User: The target is a glutaredoxin domain-containing protein from Bacillota, possibly a single domain of it: MQTRIADRKKFFKRKELHMKVVMYGTKACPDCVEAEEILKEKGIQYLYMEFSDNIGYLKRFLTLRDTNPIFDEVKENHWVGVPCFQFQDGSLSLDIDEVVKRAEEEA

The starting binder is a nanobody: QLQLVESGGGLVQAGGSLRLSCTASGSYEKIGWFRQGPGKEREFVAVIRLETGSKYYVDSVKGRFTISRDNAKNTLYLQMNSLKSEDTAVYYCAARLTAVSEEYYWGKGTRVTVSS

Predicted complex (target, then binder):
């Protein structure tokens, strides 16, 4: 797995930037479109749970929304709460800048 | 308090160029351009995120459109080059005040028509 060449050091640096994150959202939401473009530009490996593709993705999102206090303000203001990002450790963020910052810090 | 006024729209032939302007007074976390084509939903075009100065574009305009901001004039620009008929839309300047809000402040829009 480890390599002895400079190209392998570049590969490992890119691998560290390839933080796996799950994004919940929909193409009807402009913030979700923007967030996906940001993830692509930054080379962040992501899985997009796009609601129009599968109702099960929406059901998974609603479970998170119903059980996590980060959505309290969202519910109070009648917002949807997307894009929503879930990291590998299970923690959530609603802020794409936090996702980028965390990915850069792990590099 | 936050006021967004677009200008610079018009009729242009395919392959041509146009520069949109938006005067934007007030504080915001990001500001950018959206567009709504005939019979389509409003879509993201380009944004500047103010904390980092980073710029992002939807794939369909990359390499053709450039977003920029003149801080001294509180003016946001969209330079649109190599225009295509699918770029025909009403273009909106939009800003979001905080990272947690899902609400945008919108300008009234400026119409861009790209003719073949």
């Amino acid at each position: 797995m480890q390599t002895r060449i400079a190209d392998r050091k570049k590969f490992f640096k890119r691998k560290e930037l390839h933080m796996k994150v799950v994004m919940y959202g929909t193409k009807a939401c402009p913030d979700c479109v923007e967030a996906e473009e940001i993830l692509k530009e930054k080379g962040i490996q992501y899985l997009y749970m796009e609601f129009s593709d599968n109702i099960g993705y929406l059901k998974r999102f609603l479970t998170l929304r119903d059980t996590n206090p980060i959505f309290d303000e969202v519910k109070e203001n009648h917002w949807v709460g997307v894009p929503c990002f879930q990291f590998q450790d299970g923690s959530l963020s609603l802020d794409i800048d936090e996702v980028v910052k965390r990915a850069e810090e792990e590099a | 308090q936050l006021q967004l006024v677009e200008s610079g729209g018009g009729l242009v032939q395919a392959g041509g160029s146009l520069r949109l302007s938006c005067t934007a007074s007030g504080s915001y976390e990001k500001i950018g351009w959206f567009r709504q084509g005939p019979g389509k939903e409003r879509e993201f075009v380009a944004v500047i995120r103010l904390e980092t100065g980073s710029k992002y574009y939807v794939d369909s305009v990359k390499g053709r459109f450039t977003i920029s901001r003149d801080n001294a004039k509180n003016t946001l620009y969209l330079q649109m080059n190599s225009l295509k008929s699918e770029d025909t839309a009403v273009y909106y300047c939009a800003a979001r005040l905080t990272a947690v809000s899902e609400e945008y402040y919108w300008g009234k829009g400026t119409r861009v028509t790209v003719s073949s």

Where does it sit?

Reply: On a largely acidic helical surface that includes target Asp31, Glu34, Glu37, Ile38 and Asp97, and on loops bearing Trp79 and Asp95. Numbering runs sequentially along each chain, without an antibody scheme. All structures and outcomes here are computed predictions, untested by experiment.

User: The first round changes binder Arg49, salt-bridged to target Glu34 and Asp97, to Glu. Is that a downgrade from the start?

Reply: Yes, a large predicted downgrade. No reliable pose emerges, but an acid facing acids probably turns attraction into repulsion.

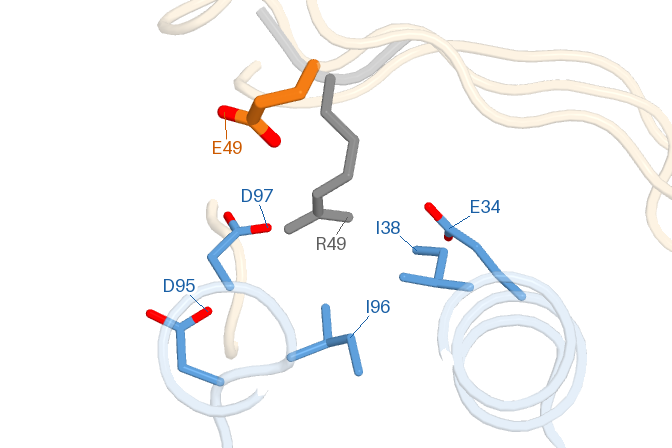
Binder Arg49 to Glu near target Glu34 and Asp97, with the old side chain gray, the new one orange and target residues blue. These views use one predicted model apiece and draw its polar contacts as dashes; a bond that most other predictions lack is treated as absent in the text.

User: Binder Lys30 pairs with target Asp31 and Glu34. Which way does Lys30 to Tyr move binding?

Reply: Downward, as modelled. Tyrosine hydrogen-bonds to target Asp97, which apparently cannot make up for the lost salt bridges.

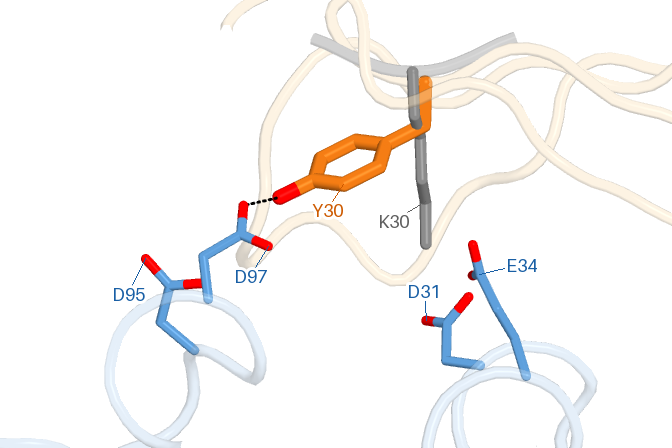
Binder Lys30 to Tyr, with target Asp31, Glu34 and Asp97.

User: Does binder Arg49 to Ser, replacing the partner of target Glu34 and Asp97, reduce binding?

Reply: Yes, predicted binding falls. The pose is uncertain, but serine is probably too short to replace arginine's contacts.

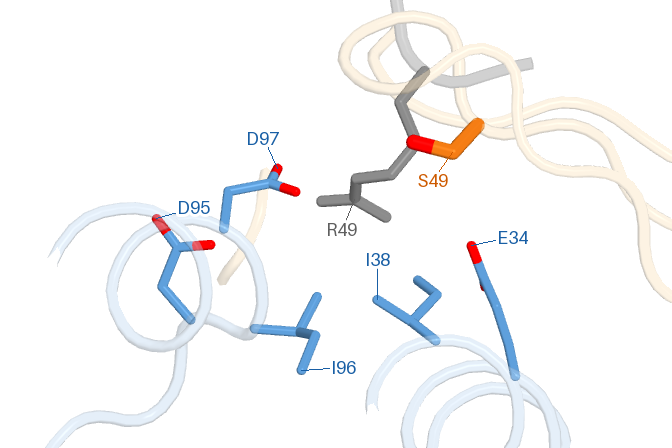
Binder Arg49 to Ser, with target Glu34 and Asp97.

User: Binder Glu29 lies near target Asp97, and binder Ser101 rests on target Trp79. Would Glu29 to Asp with Ser101 to Asp bind better or worse?

Reply: Worse, by prediction. Without a dependable pose, contacts cannot explain it, and neither replacement can be singled out.

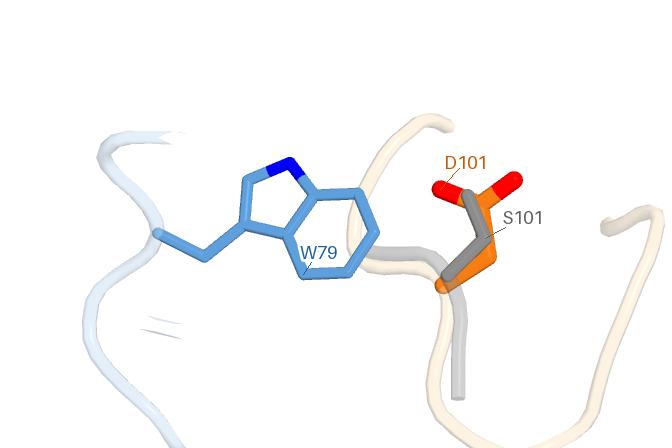
Binder Ser101 to Asp, with target Trp79.

User: Binder Arg96 pairs with target Asp31. What is the effect of Arg96 to Ile plus Ser101 to Thr, beside target Trp79?

Reply: Negative, and the predicted loss is large. The binder's placement is unclear. Losing the salt bridge may matter, though either replacement could be responsible.

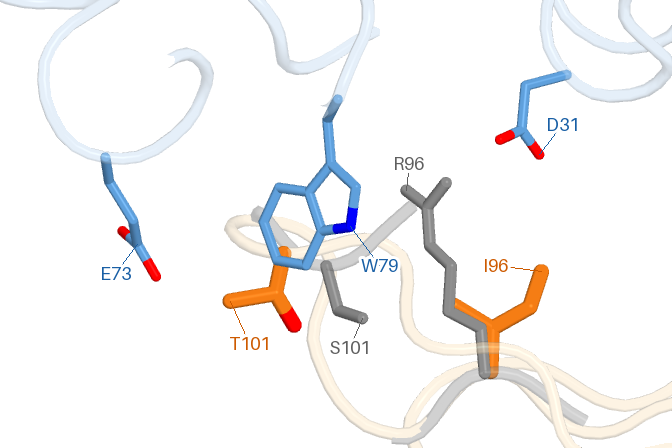
Binder Arg96 to Ile and Ser101 to Thr, laid onto the earlier pose, with target Asp31, Glu73 and Trp79.

User: Next come binder Glu29 to Tyr, near target Asp97, and binder Leu50 to Ala, where leucine has no lasting target contact. Do they strengthen, weaken or preserve binding?

Reply: They strengthen it greatly, by this estimate, and both enter the incumbent, the best design so far. Tyr29 lies against target Asp95 and hydrogen-bonds to it. That bond and relief of charge repulsion are plausible reasons, but Ala50's share is unknown.

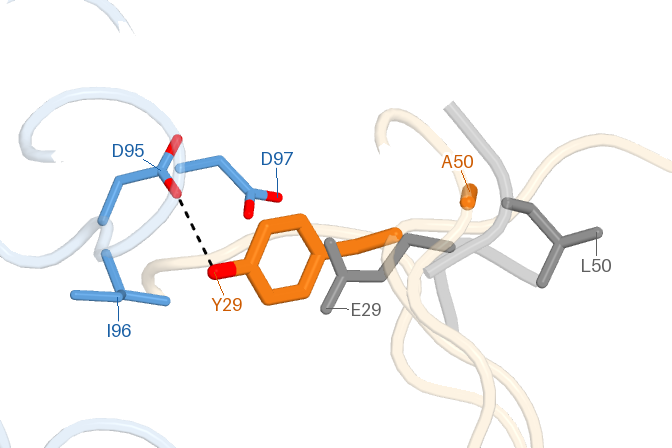
Binder Glu29 to Tyr and Leu50 to Ala, with target Asp95, Ile96 and Asp97.

User: Is binder Tyr29 to Asp, replacing that partner of target Asp95, a downgrade from the incumbent?

Reply: Yes, a predicted downgrade. Asp29 makes no stable contact, although binder Arg49 picks up target Asp95. An acid seems poorly suited to this acidic patch.

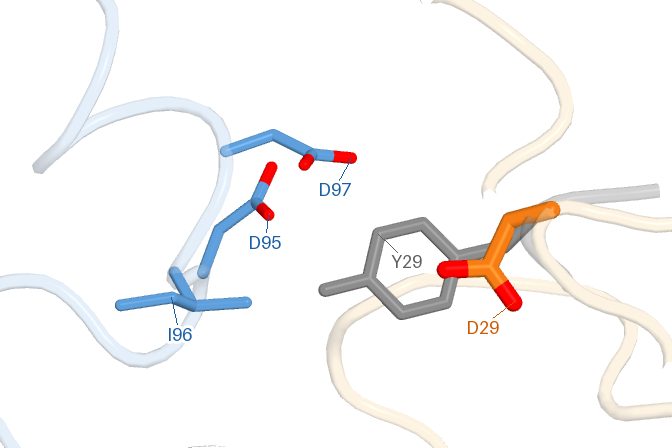
Binder Tyr29 to Asp, with target Asp95 and Asp97.

User: Binder Arg49 still bridges target Glu34 and Asp97. In which direction does Arg49 to Tyr take binding?

Reply: Upward: predicted binding improves, and Tyr49 is kept. It hydrogen-bonds to target Glu34 and nestles against Ile38, Ile96 and Asp97. The ring probably exploits hydrophobic surface among the acids while its hydroxyl retains a polar link.

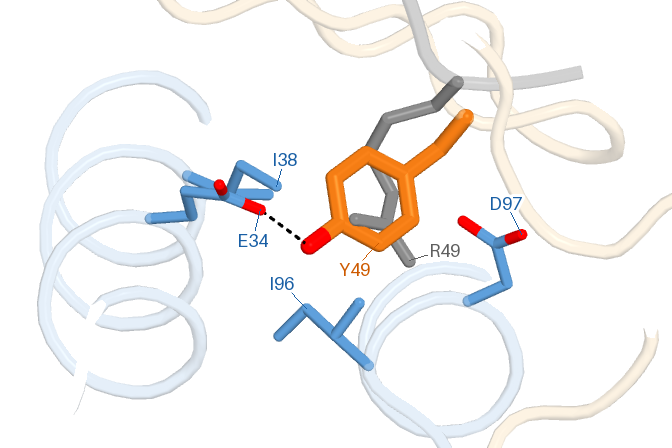
Binder Arg49 to Tyr, with target Glu34, Ile38, Ile96 and Asp97.

User: Binder Ser54 touches target Ile38. Does Ser54 to Thr reduce binding?

Reply: No, it increases predicted binding and joins the incumbent. Threonine reaches target Lys42 as well as Ile38, and the backbone of binder Thr52 gains a hydrogen bond to target Asp97. The added methyl may seat this loop more snugly.

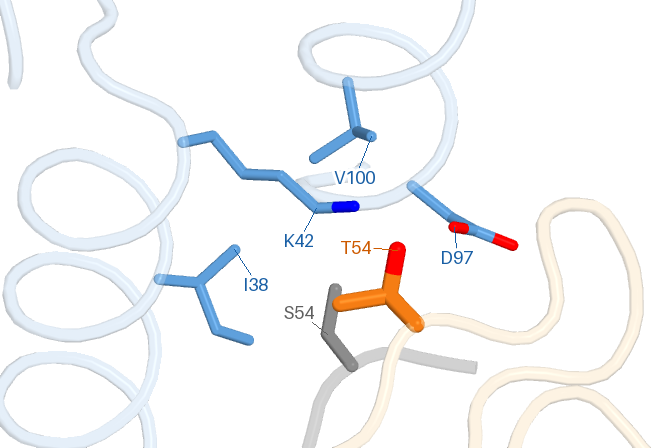
Binder Ser54 to Thr, with target Ile38 and Lys42.

User: Would binder Thr54 to Val, at that contact with target Ile38 and Lys42, bind better or worse?

Reply: Worse, as computed. Valine keeps only Ile38, and binder Tyr29 loses its hydrogen bonds to the target. Since valine and threonine are similarly shaped, the hydroxyl seems to matter.

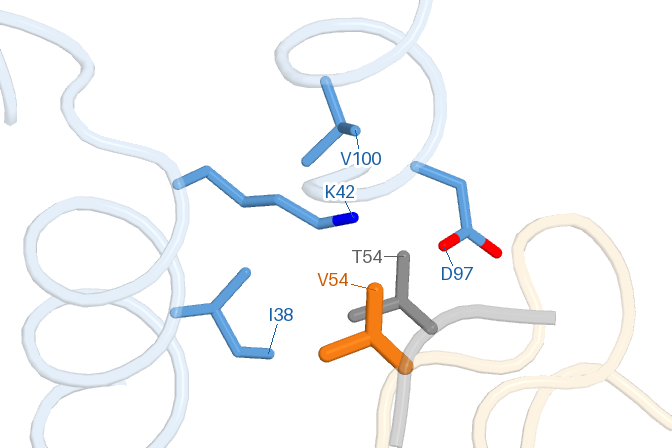
Binder Thr54 to Val, with target Ile38 and Lys42.

User: Binder Tyr56 lies across target Glu34, Glu37 and Ile38. What does Tyr56 to Ser do for binding?

Reply: Negative, by prediction. Serine touches only Ile38, suggesting that the ring's broad coverage of the helix is useful.

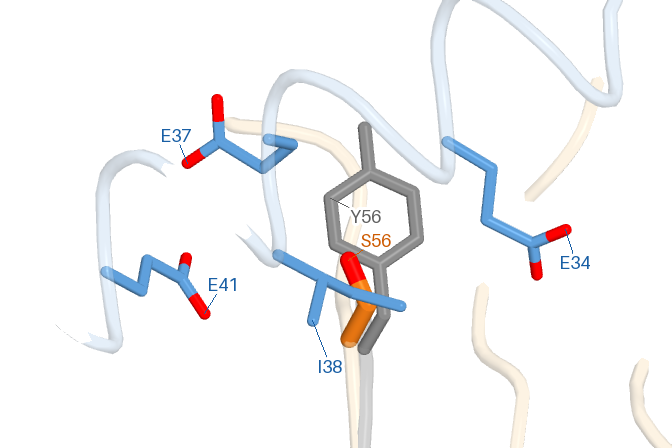
Binder Tyr56 to Ser, with target Glu34, Glu37 and Ile38.

User: This round combines binder Tyr29 to Arg and Thr54 to Ile. The tyrosine contacts target Asp95, Ile96 and Asp97, the threonine target Ile38 and Lys42. Is binding strengthened, weakened or preserved?

Reply: Greatly weakened, by this estimate. Arg29 forms a salt bridge with target Asp95, and Ile54 touches target Ile38 and Val100, but binder Glu51 and Thr52 lose their backbone hydrogen bonds to target Asp97. Those losses may outweigh the new charge pair, whichever replacement causes them.

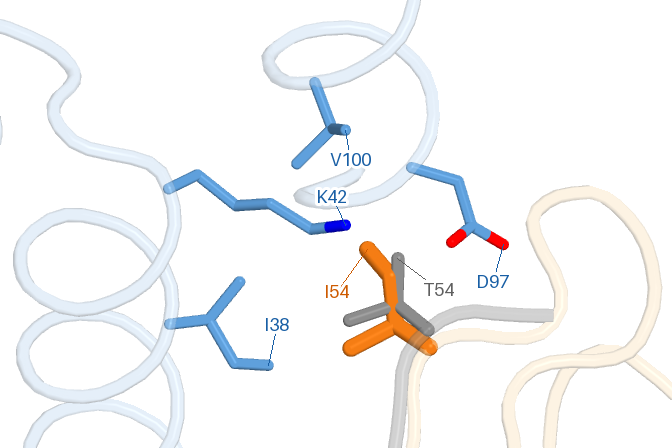
Binder Thr54 to Ile, with target Ile38, Lys42, Asp97 and Val100.

User: Binder Val47 only grazes target Glu34. Should Val47 to Arg count as a downgrade?

Reply: No, it is predicted to be essentially a lateral move, and the incumbent stays. Arg47 pairs with target Glu34 while binder Lys30 loses that pairing, so one salt bridge apparently just replaces another.

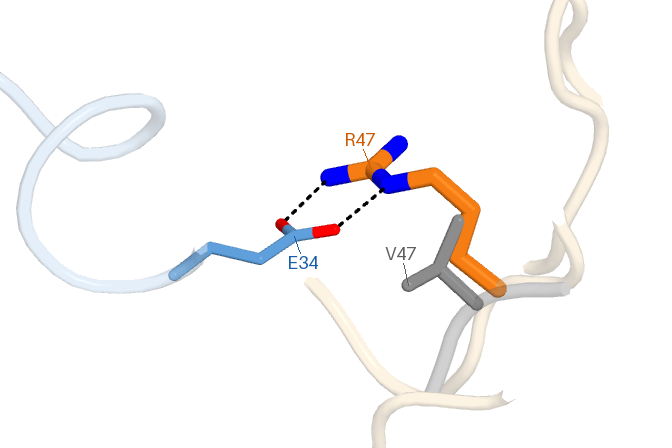
Binder Val47 to Arg, with target Glu34.

User: Take binder Tyr56 to Glu and Ser101 to Val. The tyrosine covers target Glu34, Glu37 and Ile38, and the serine meets target Trp79. Which way does binding go?

Reply: Sharply downward in the prediction, and the pose shifts. Val101 still meets Trp79, while Glu56 sits close to target Glu37 and Glu41. Repulsion is a likely contributor, though neither replacement is tested alone.

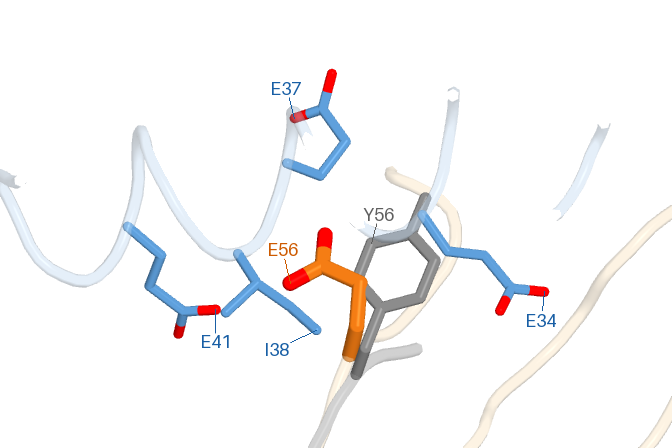
Binder Tyr56 to Glu, with target Glu34, Glu37, Ile38 and Glu41.

User: Binder Tyr104 brushes target Asp31. Does Tyr104 to Asp reduce binding?

Reply: No, predicted binding holds, and the incumbent is unchanged. Aspartate makes no persistent contact, so this position seems peripheral.

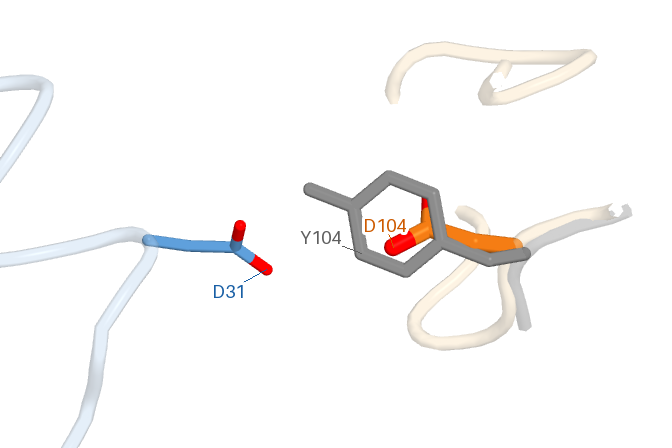
Binder Tyr104 to Asp, with target Asp31.

User: Binder Val100 touches target Glu73 and Trp79, while binder Glu102 touches Trp79 and hydrogen-bonds to the backbone of target Val80. Would Val100 to Trp with Glu102 to Lys bind better or worse?

Reply: Far worse, as modelled. Trp100 finds no regular partner, and Lys102 keeps Trp79 but lacks the backbone bond. Excess bulk, the loss of a hydrogen-bond acceptor, or both could explain it.

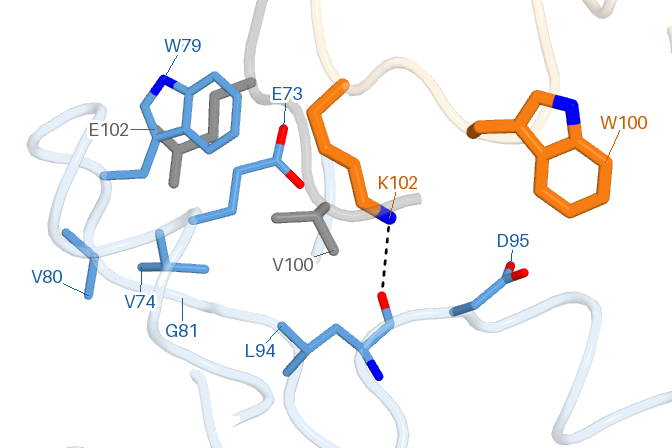
Binder Val100 to Trp and Glu102 to Lys, with target Glu73, Trp79 and Val80.

User: Binder Tyr29 hydrogen-bonds to target Asp95 and the Ile96 backbone, and leans on Asp97. What is the effect of Tyr29 to Asn?

Reply: Neutral, by prediction, so tyrosine stays. Asparagine keeps only the Asp95 hydrogen bond. Given aspartate's poorer showing, an uncharged donor may matter more here than a ring.

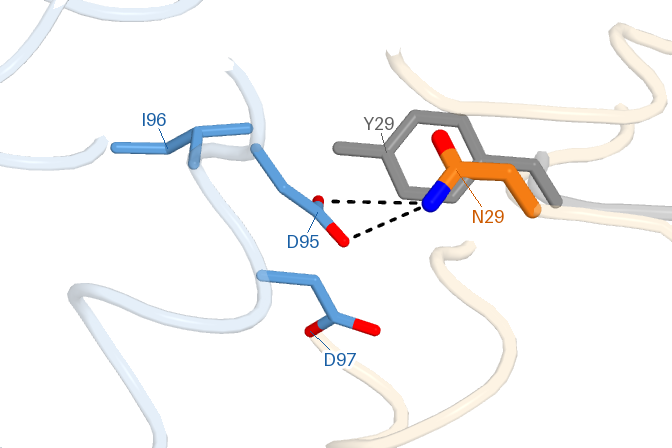
Binder Tyr29 to Asn, with target Asp95, Ile96 and Asp97.

User: Which design comes out best overall?

Reply: The one carrying Glu29 to Tyr, Arg49 to Tyr, Leu50 to Ala and Ser54 to Thr. Its interface is confidently modelled, and it is predicted to bind far better than the start: QLQLVESGGGLVQAGGSLRLSCTASGSYYKIGWFRQGPGKEREFVAVIYAETGTKYYVDSVKGRFTISRDNAKNTLYLQMNSLKSEDTAVYYCAARLTAVSEEYYWGKGTRVTVSS

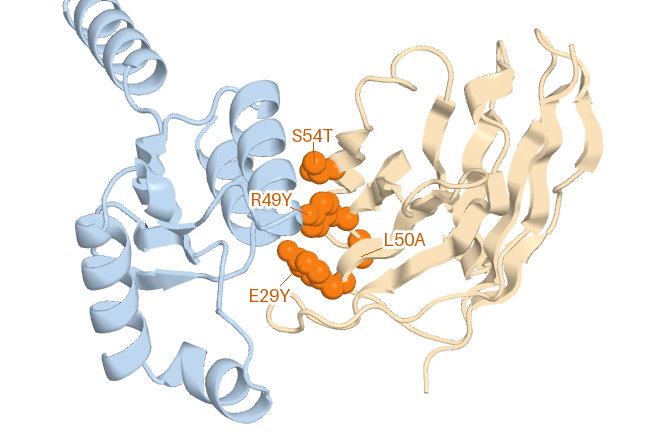
The final complex, with the target pale blue, the binder pale orange and side chains that differ from the start as orange spheres.

User: What does this target want from a binder?

Reply: The predictions favor side chains that combine packing with uncharged polar groups. On the binder, that means Tyr or Asn at 29 to bond with target Asp95, Tyr49 between target Glu34 and the isoleucines, Thr54 against target Ile38 and Lys42, and Tyr56 across the helix.

They also favor keeping binder Lys30 opposite target Asp31 and Glu34. In the best model, binder Glu51 and Thr52 hold target Asp97 and Lys101, binder Arg96 pairs with target Asp31, and binder residues 100 to 103 gather around target Trp79. These seem worth preserving, although none is tested individually.

The predictions argue against acids at binder 29, 49 and probably 56, serine at 49 or 56, and a purely hydrophobic side chain at 54. Despite the target's acidity, added positive charge brings no predicted gain in these rounds, so a new salt bridge is best weighed against the contacts it displaces.